# Variants of a minibinder against human COX assembly mitochondrial protein homolog

The binder covers a largely helical surface of human COX assembly mitochondrial protein homolog, where aromatic and aliphatic side chains lie among lysines and arginines. It is a 63-residue minibinder that meets this surface with its second and third helices and the loop between them.

Target sequence: ALDPADQHLRHVEKDVLIPKIMREKAKERCSEQVQDFTKCCKNSGVLMVVKCRKENSALKECLTAYYNDPAFYEECKMEYLKEREEFRKTGIPTKKRLQKLPTSM

Starting binder sequence: SEYIKEVKEKAKTMSIDEAIIYNIEVTQRIALAGKASREAHELADEAIIVIMAEAAKNMEKNN

This is the structural model for those sequences.
Amino acid sequence: ALDPADQHLRHVEKDVLIPKIMREKAKERCSEQVQDFTKCCKNSGVLMVVKCRKENSALKECLTAYYNDPAFYEECKMEYLKEREEFRKTGIPTKKRLQKLPTSM
Amino acid sequence: SEYIKEVKEKAKTMSIDEAIIYNIEVTQRIALAGKASREAHELADEAIIVIMAEAAKNMEKNN
Repeated sequence: ALDPADQHLRHVEKDVLIPKIMREKAKERCSEQVQDFTKCCKNSGVLMVVKCRKENSALKECLTAYYNDPAFYEECKMEYLKEREEFRKTGIPTKKRLQKLPTSM
Repeated sequence: SEYIKEVKEKAKTMSIDEAIIYNIEVTQRIALAGKASREAHELADEAIIVIMAEAAKNMEKNN
């Protein structure tokens, strides 16, 4: 059951566009872990490789949990498809989603 | 791997602050592509070490 249009995602949509949304959303969802990692790295400098292992693991765990969550993927795919649908109807690209959109990769 | 070579080259011109941001981006890309695989976890850990090592070299050169 999905919309046939969902099953005909182009390679750039699957490999570039939806993943870009996923990375943006996951970074927002894991913003605390991003901040903790960043703070630790700034405080530790070159020693971060050893000193910031907990912060790194927490960040990886948070990101991975979202990336492995089918509901999260569907949320991001639906957001992309909504933006695509709006463009198809209006011919006007969504500015914040299309500023640096690769057309061939 | 070839990806590690790529991130190493890009990190050669980065400050520590830039490298931290880049490290997060690289971690996201590896985690997303690997979907929690053991190889993705190991690759992300290797990338962090390489990126930060290159940025640290840049700090030493600028001192």

Every structure and outcome here reflects a prediction model's assessment of the interface, and none comes from a laboratory measurement. Each step edits the binder and is compared with the current lead, which is initially the starting design.

## 1. N23Y, I24W and Q28W

Together, N23Y, I24W and Q28W are predicted to destabilize the complex greatly. In the lead's helix 2, I24 rests on target F37, while Q28 hydrogen-bonds to target Y67 and the backbone of target R23. The variant cannot be placed reliably, so crowding by the aromatic rings is only a possible cause.

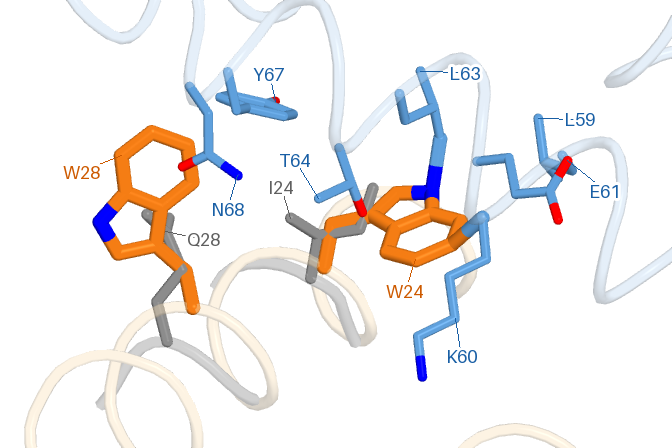
I24W and Q28W near target K60, L63 and Y67, with the old binder laid onto the new pose, old side chains gray, new ones orange and target residues blue. Each close-up shows one of several predicted models, with close polar atoms joined by dashes; some don't hold up in repeat predictions, and the text doesn't count them.

## 2. T27D, K35I and D45Y

With T27D, K35I and D45Y, the predicted loss is large. The lead holds target K60 between T27 of helix 2 and a salt bridge from D45 of helix 3, while its loop residue K35 is peripheral. Disturbing this arrangement may be costly, but the variant's position is too uncertain to tell.

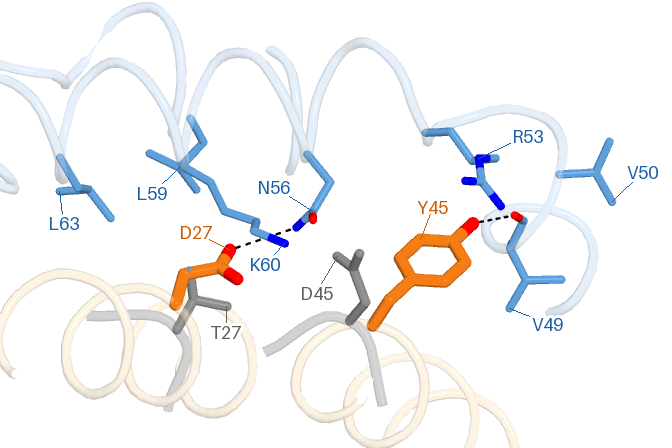
T27D and D45Y with target R53, N56 and K60.

## 3. I20L, R29Q and M52S

I20L, R29Q and M52S make the design far less likely to bind, by the model. In the lead, I20 lies against target T38, C41 and K42, and M52 covers target M48 and V49. Serine would supply little of that nonpolar cover, although no dependable placement emerges to support this explanation.

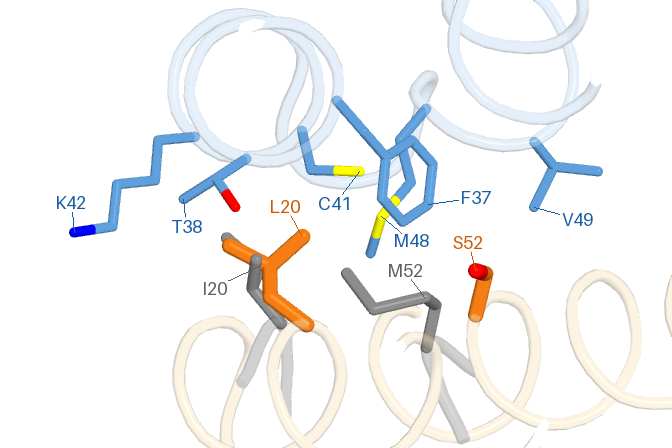
I20L and M52S with target T38, C41, M48 and V49.

## 4. L32S, K35T and A36T

The modelled interface deteriorates with L32S, K35T and A36T. Binder L32, late in helix 2, spans target P19, M22, R23 and Y67, whereas serine reaches only Y67. Neither loop threonine keeps a steady contact. Reduced packing at this end of the site plausibly explains the result.

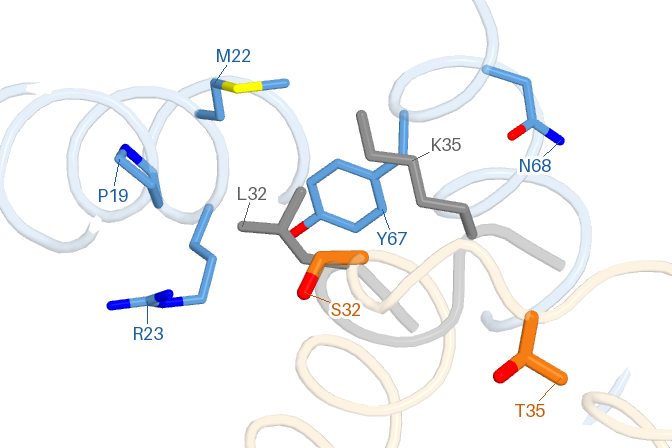
L32S and K35T with target P19, M22, R23 and Y67.

## 5. I20T and D45W

I20T and D45W leave predicted stability about level, and the starting design remains the lead. Binder T20 touches target F37 and T38, while W45 trades the salt bridge with target K60 for packing against R53 and N56. The binder also shifts and meets target M105, which may offset the lost interactions.

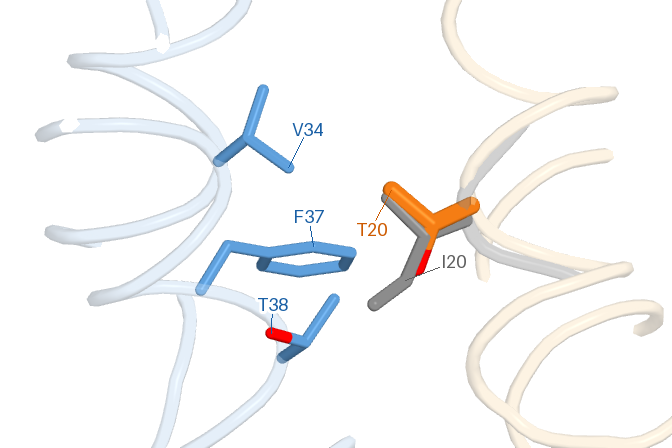
I20T with target V34, F37 and T38, the old binder laid onto the new pose.

## 6. Q28E, A31L and A36N

Q28E, A31L and A36N bring a large predicted gain, and this variant becomes the current lead. Where binder A31 touches only target Y67, leucine also reaches K60 and L63, probably filling nonpolar space beside helix 2. Binder N36 and H41 gain hydrogen bonds to target T64, while E28 loses those made by glutamine. No edit's share is isolated.

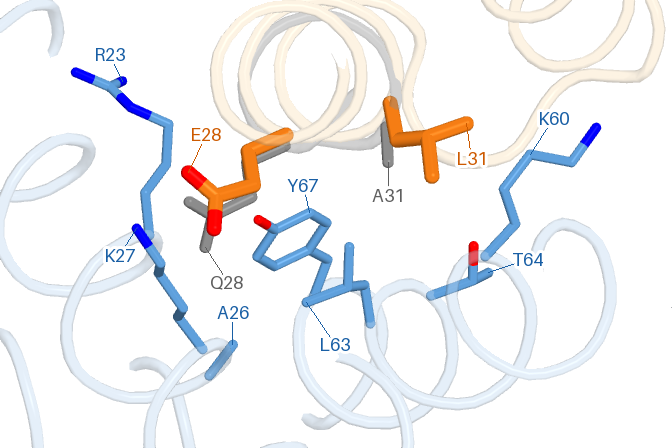
Q28E and A31L with target R23, K27, K60, L63 and Y67.

## 7. N23H and E28V

N23H and E28V are predicted to destabilize the complex. Binder position 23 stays against target F37, and V28 keeps target R23 and K27 while adding L63 and a backbone hydrogen bond with Y67. Binder T27 leaves target K60, but the contacts offer no clear explanation.

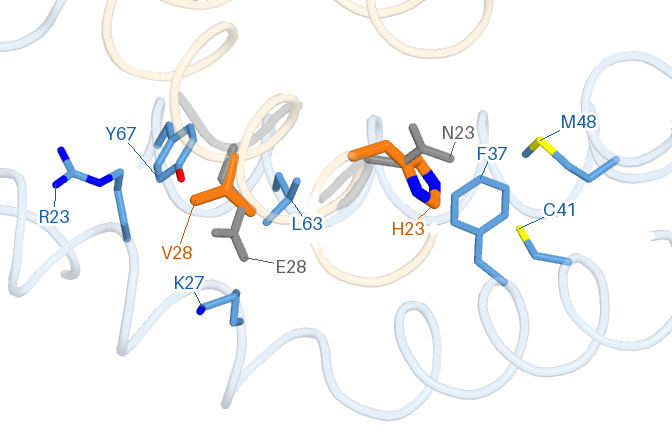
E28V and N23H with target R23, F37, L63 and Y67.

## 8. E28Q, R29E and N36A

The modelled interface improves with E28Q, R29E and N36A, and all are carried forward. Binder Q28 regains its hydrogen bonds to target Y67 and the R23 backbone. R29E removes a positive charge beside target R23, presumably easing repulsion, though no salt bridge appears. These changes seem to outweigh the loop's lost hydrogen bond to target T64. The lead now differs from the start only by R29E and A31L.

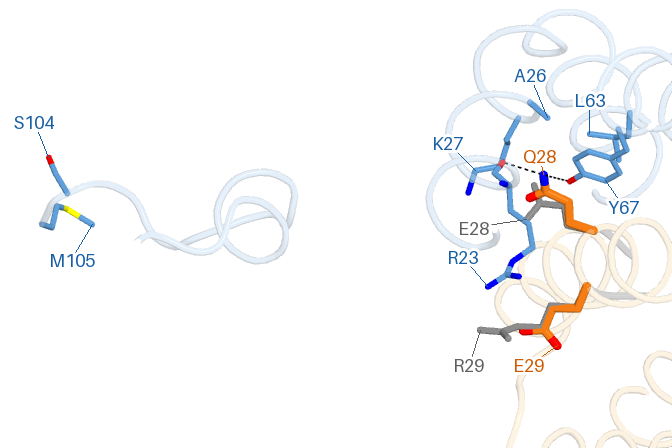
E28Q and R29E with target R23, L63 and Y67.

## 9. L32W, A36Q and M59F

By the model, binding is much less likely after L32W, A36Q and M59F. Binder W32 lacks leucine's contact with target R23, Q36 extends to target Y67, and F59 finds no steady partner. Binder L31 loses target Y67, and H41 loses its backbone hydrogen bond with target K60, suggesting that the added bulk unsettles neighbouring residues.

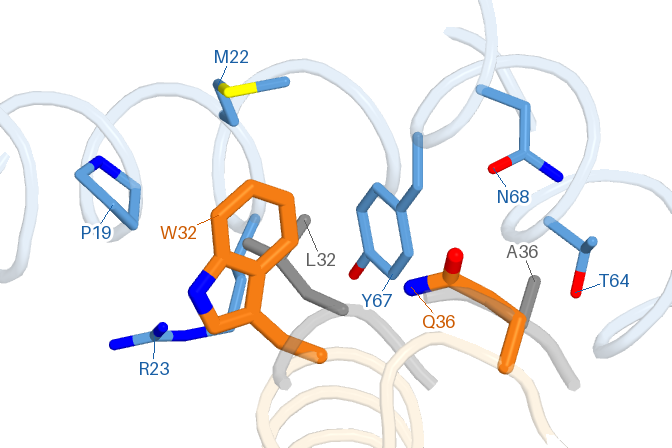
L32W and A36Q with target P19, M22, T64 and Y67.

## 10. A19S and H41Q

A19S and H41Q cause the modelled interface to deteriorate sharply. In helix 3, H41 lies against target K60, shares a backbone hydrogen bond with it and also bonds to target T64. Glutamine keeps only the T64 bond. Binder position 19 has no steady target contact in either form, so any effect of serine is probably indirect.

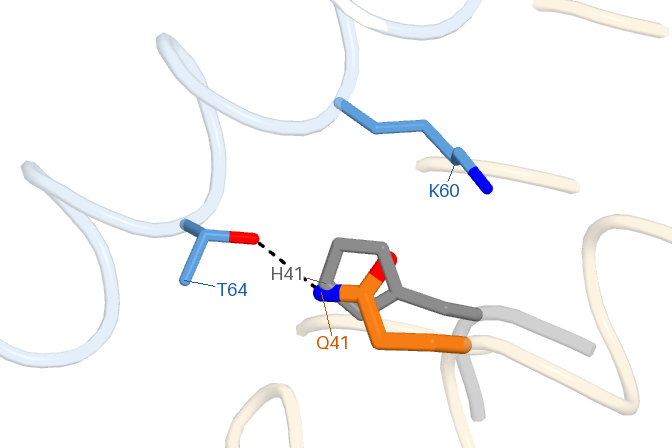
H41Q with target K60 and T64.

## 11. H41Q, I49V and K61R

The combination of H41Q, I49V and K61R gives a predicted loss. Binder Q41 now only grazes target K60 and T64. The new valine retains isoleucine's contact with target V49, and binder R61 stays off the interface. As the edit shared with step 10, H41Q is the likeliest cause, though neither step tests it alone.

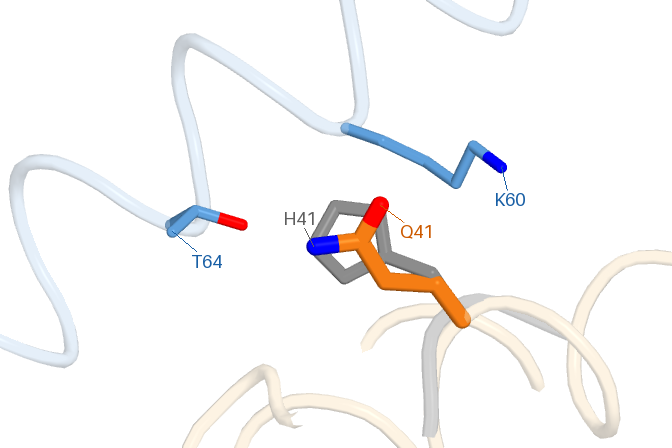
H41Q beside target K60 and T64.

## 12. I48F and I49E

I48F and I49E are predicted to stabilize the complex, and both enter the current lead. In helix 3, I48 touches target M48, whereas phenylalanine spreads across target F37, V49, R53 and N56. Binder E49 exchanges a nonpolar contact for a salt bridge with target R53, and binder D17 pairs with target K42. A broad ring beside an acid appears to suit this partly nonpolar, partly basic patch.

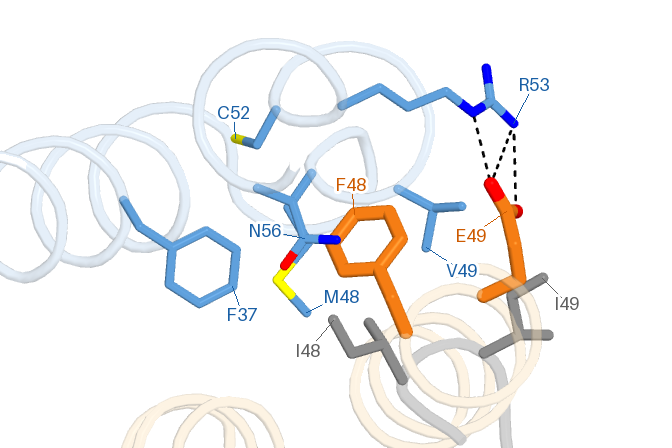
I48F and I49E with target F37, V49, R53 and N56.

## 13. E49V, M59I and E60L

The prediction hardly moves with E49V, M59I and E60L, so the lead is retained. The salt bridge to target R53 gives way to contact with target V49, while binder I59 and L60 stay against the target loop around V46. This hints that F48 matters more than E49 in step 12, unless the other edits compensate here.

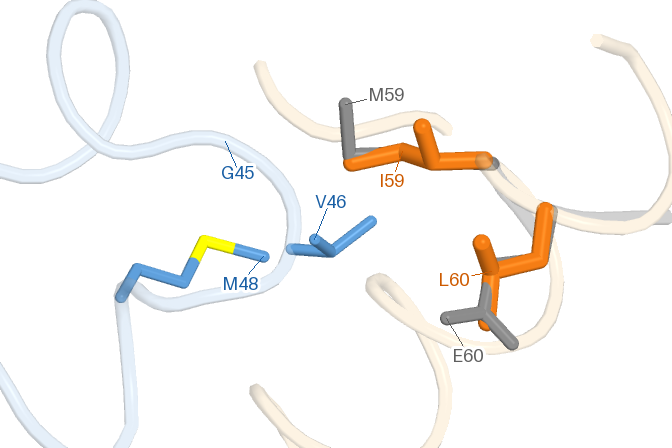
M59I and E60L with target G45, V46 and M48.

## 14. Q28Y, E29M and H41N

Q28Y, E29M and H41N lower the modelled likelihood of binding. Binder Y28 lies against target K27 and L63 without glutamine's hydrogen bonds, and N41 only brushes target K60 and T64. Binder position 29 remains marginal, so lost hydrogen bonding on both helices is a reasonable explanation.

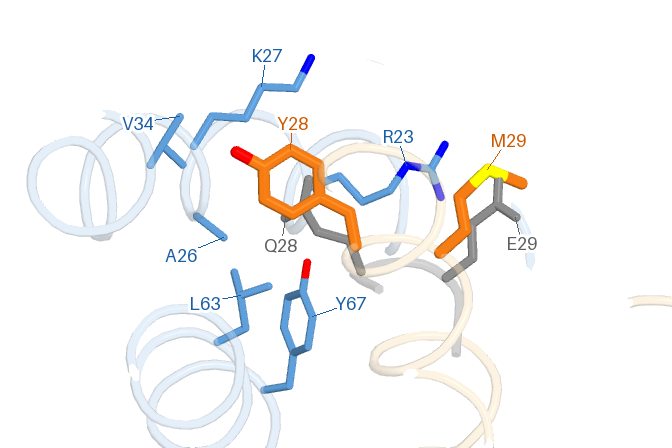
Q28Y and E29M with target R23, K27, L63 and Y67.

## 15. Q28D, L32Y and A44Y

For Q28D, L32Y and A44Y, the model predicts strong destabilization. Binder D28 forms salt bridges with target R23 and K27, Y32 keeps leucine's partners, and Y44 hydrogen-bonds to target N56. However, glutamine's hydrogen bonds vanish, and binder I20, T27 and A36 lose target K42, K60 and T64, respectively. The new polar contacts apparently fail to make up for a poorer fit.

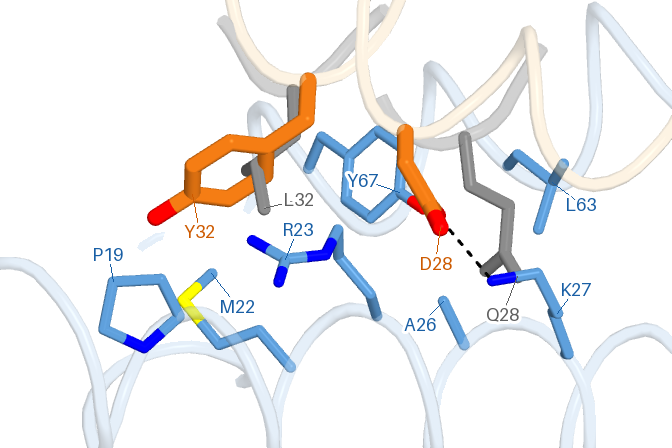
L32Y and Q28D with target P19, R23, K27 and Y67.

## 16. H41N, E49V and M59I

H41N, E49V and M59I yield neither a clear predicted gain nor a loss, and are not kept. Binder N41 preserves the backbone hydrogen bond with target K60, and I59 covers target G45 and V46 as methionine does. The salt bridge to target R53 again seems dispensable.

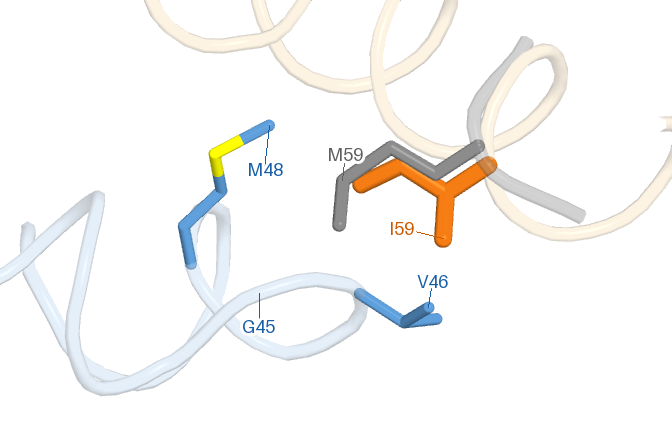
M59I with target G45, V46 and M48.

## 17. H41N, A53T and E60L

With H41N, A53T and E60L, the modelled interface is about as favorable as before, and the lead stands. Binder N41 again keeps the backbone bond with target K60, T53 only skims target V49, and L60 maintains contact with target V46. Histidine's bond to target T64 thus appears nonessential here.

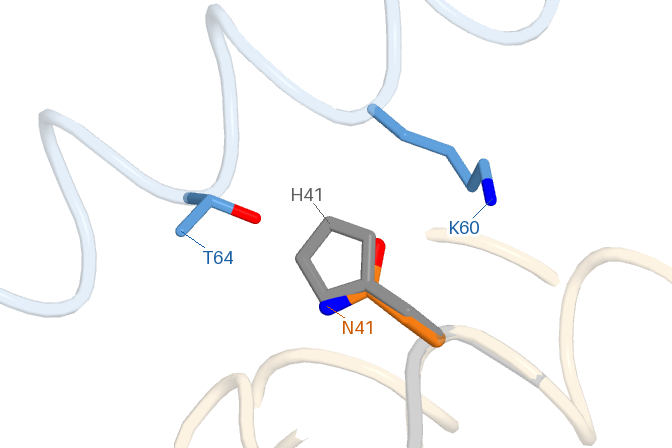
H41N with target K60 and T64.

## The final design

The best design is that of step 12, which carries R29E, A31L, I48F and I49E. Its interface is predicted with confidence, and by the model it is far more likely to bind than the start.

Final binder sequence: SEYIKEVKEKAKTMSIDEAIIYNIEVTQEILLAGKASREAHELADEAFEVIMAEAAKNMEKNN

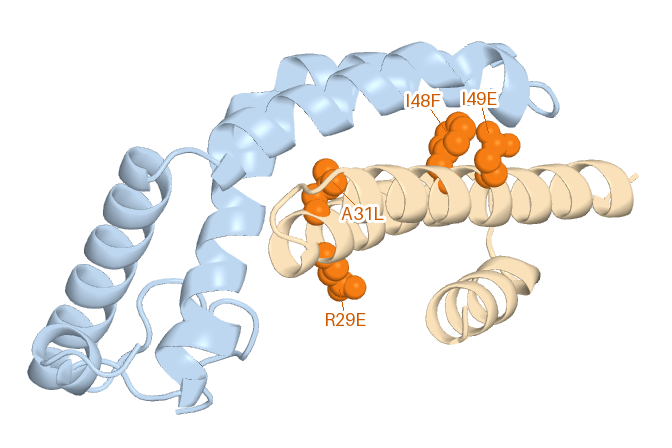
The whole final complex, with the target pale blue, the binder pale orange and side chains that differ from the start as orange spheres.

## What the target wants from a binder

Because the edits come in groups, preferences at single positions are inferred. On binder helix 2, the predictions favor leucines at 31 and 32 around target Y67, and glutamine at 28 for hydrogen bonds to target Y67 and the R23 backbone. Glutamate appears preferable to arginine at binder position 29, beside target R23. Binder I20 and I24 provide nonpolar cover for target F37.

On helix 3, they favor phenylalanine at 48 between target F37 and R53, with nonpolar M52 nearby. Binder position 41 suits histidine, and asparagine is tolerated in variants that keep the backbone bond with target K60. Acids at binder positions 45 and 49 complement target K60 and R53, although each is replaced in some variant without predicted loss. Binder positions 59 and 60 accept aliphatic replacements.

The predictions disfavor variants with aromatic residues at binder positions 28 or 32, serine in place of L32 or M52, or glutamine at 41. Overall, they favor close packing and well-placed hydrogen bonds over additional salt bridges.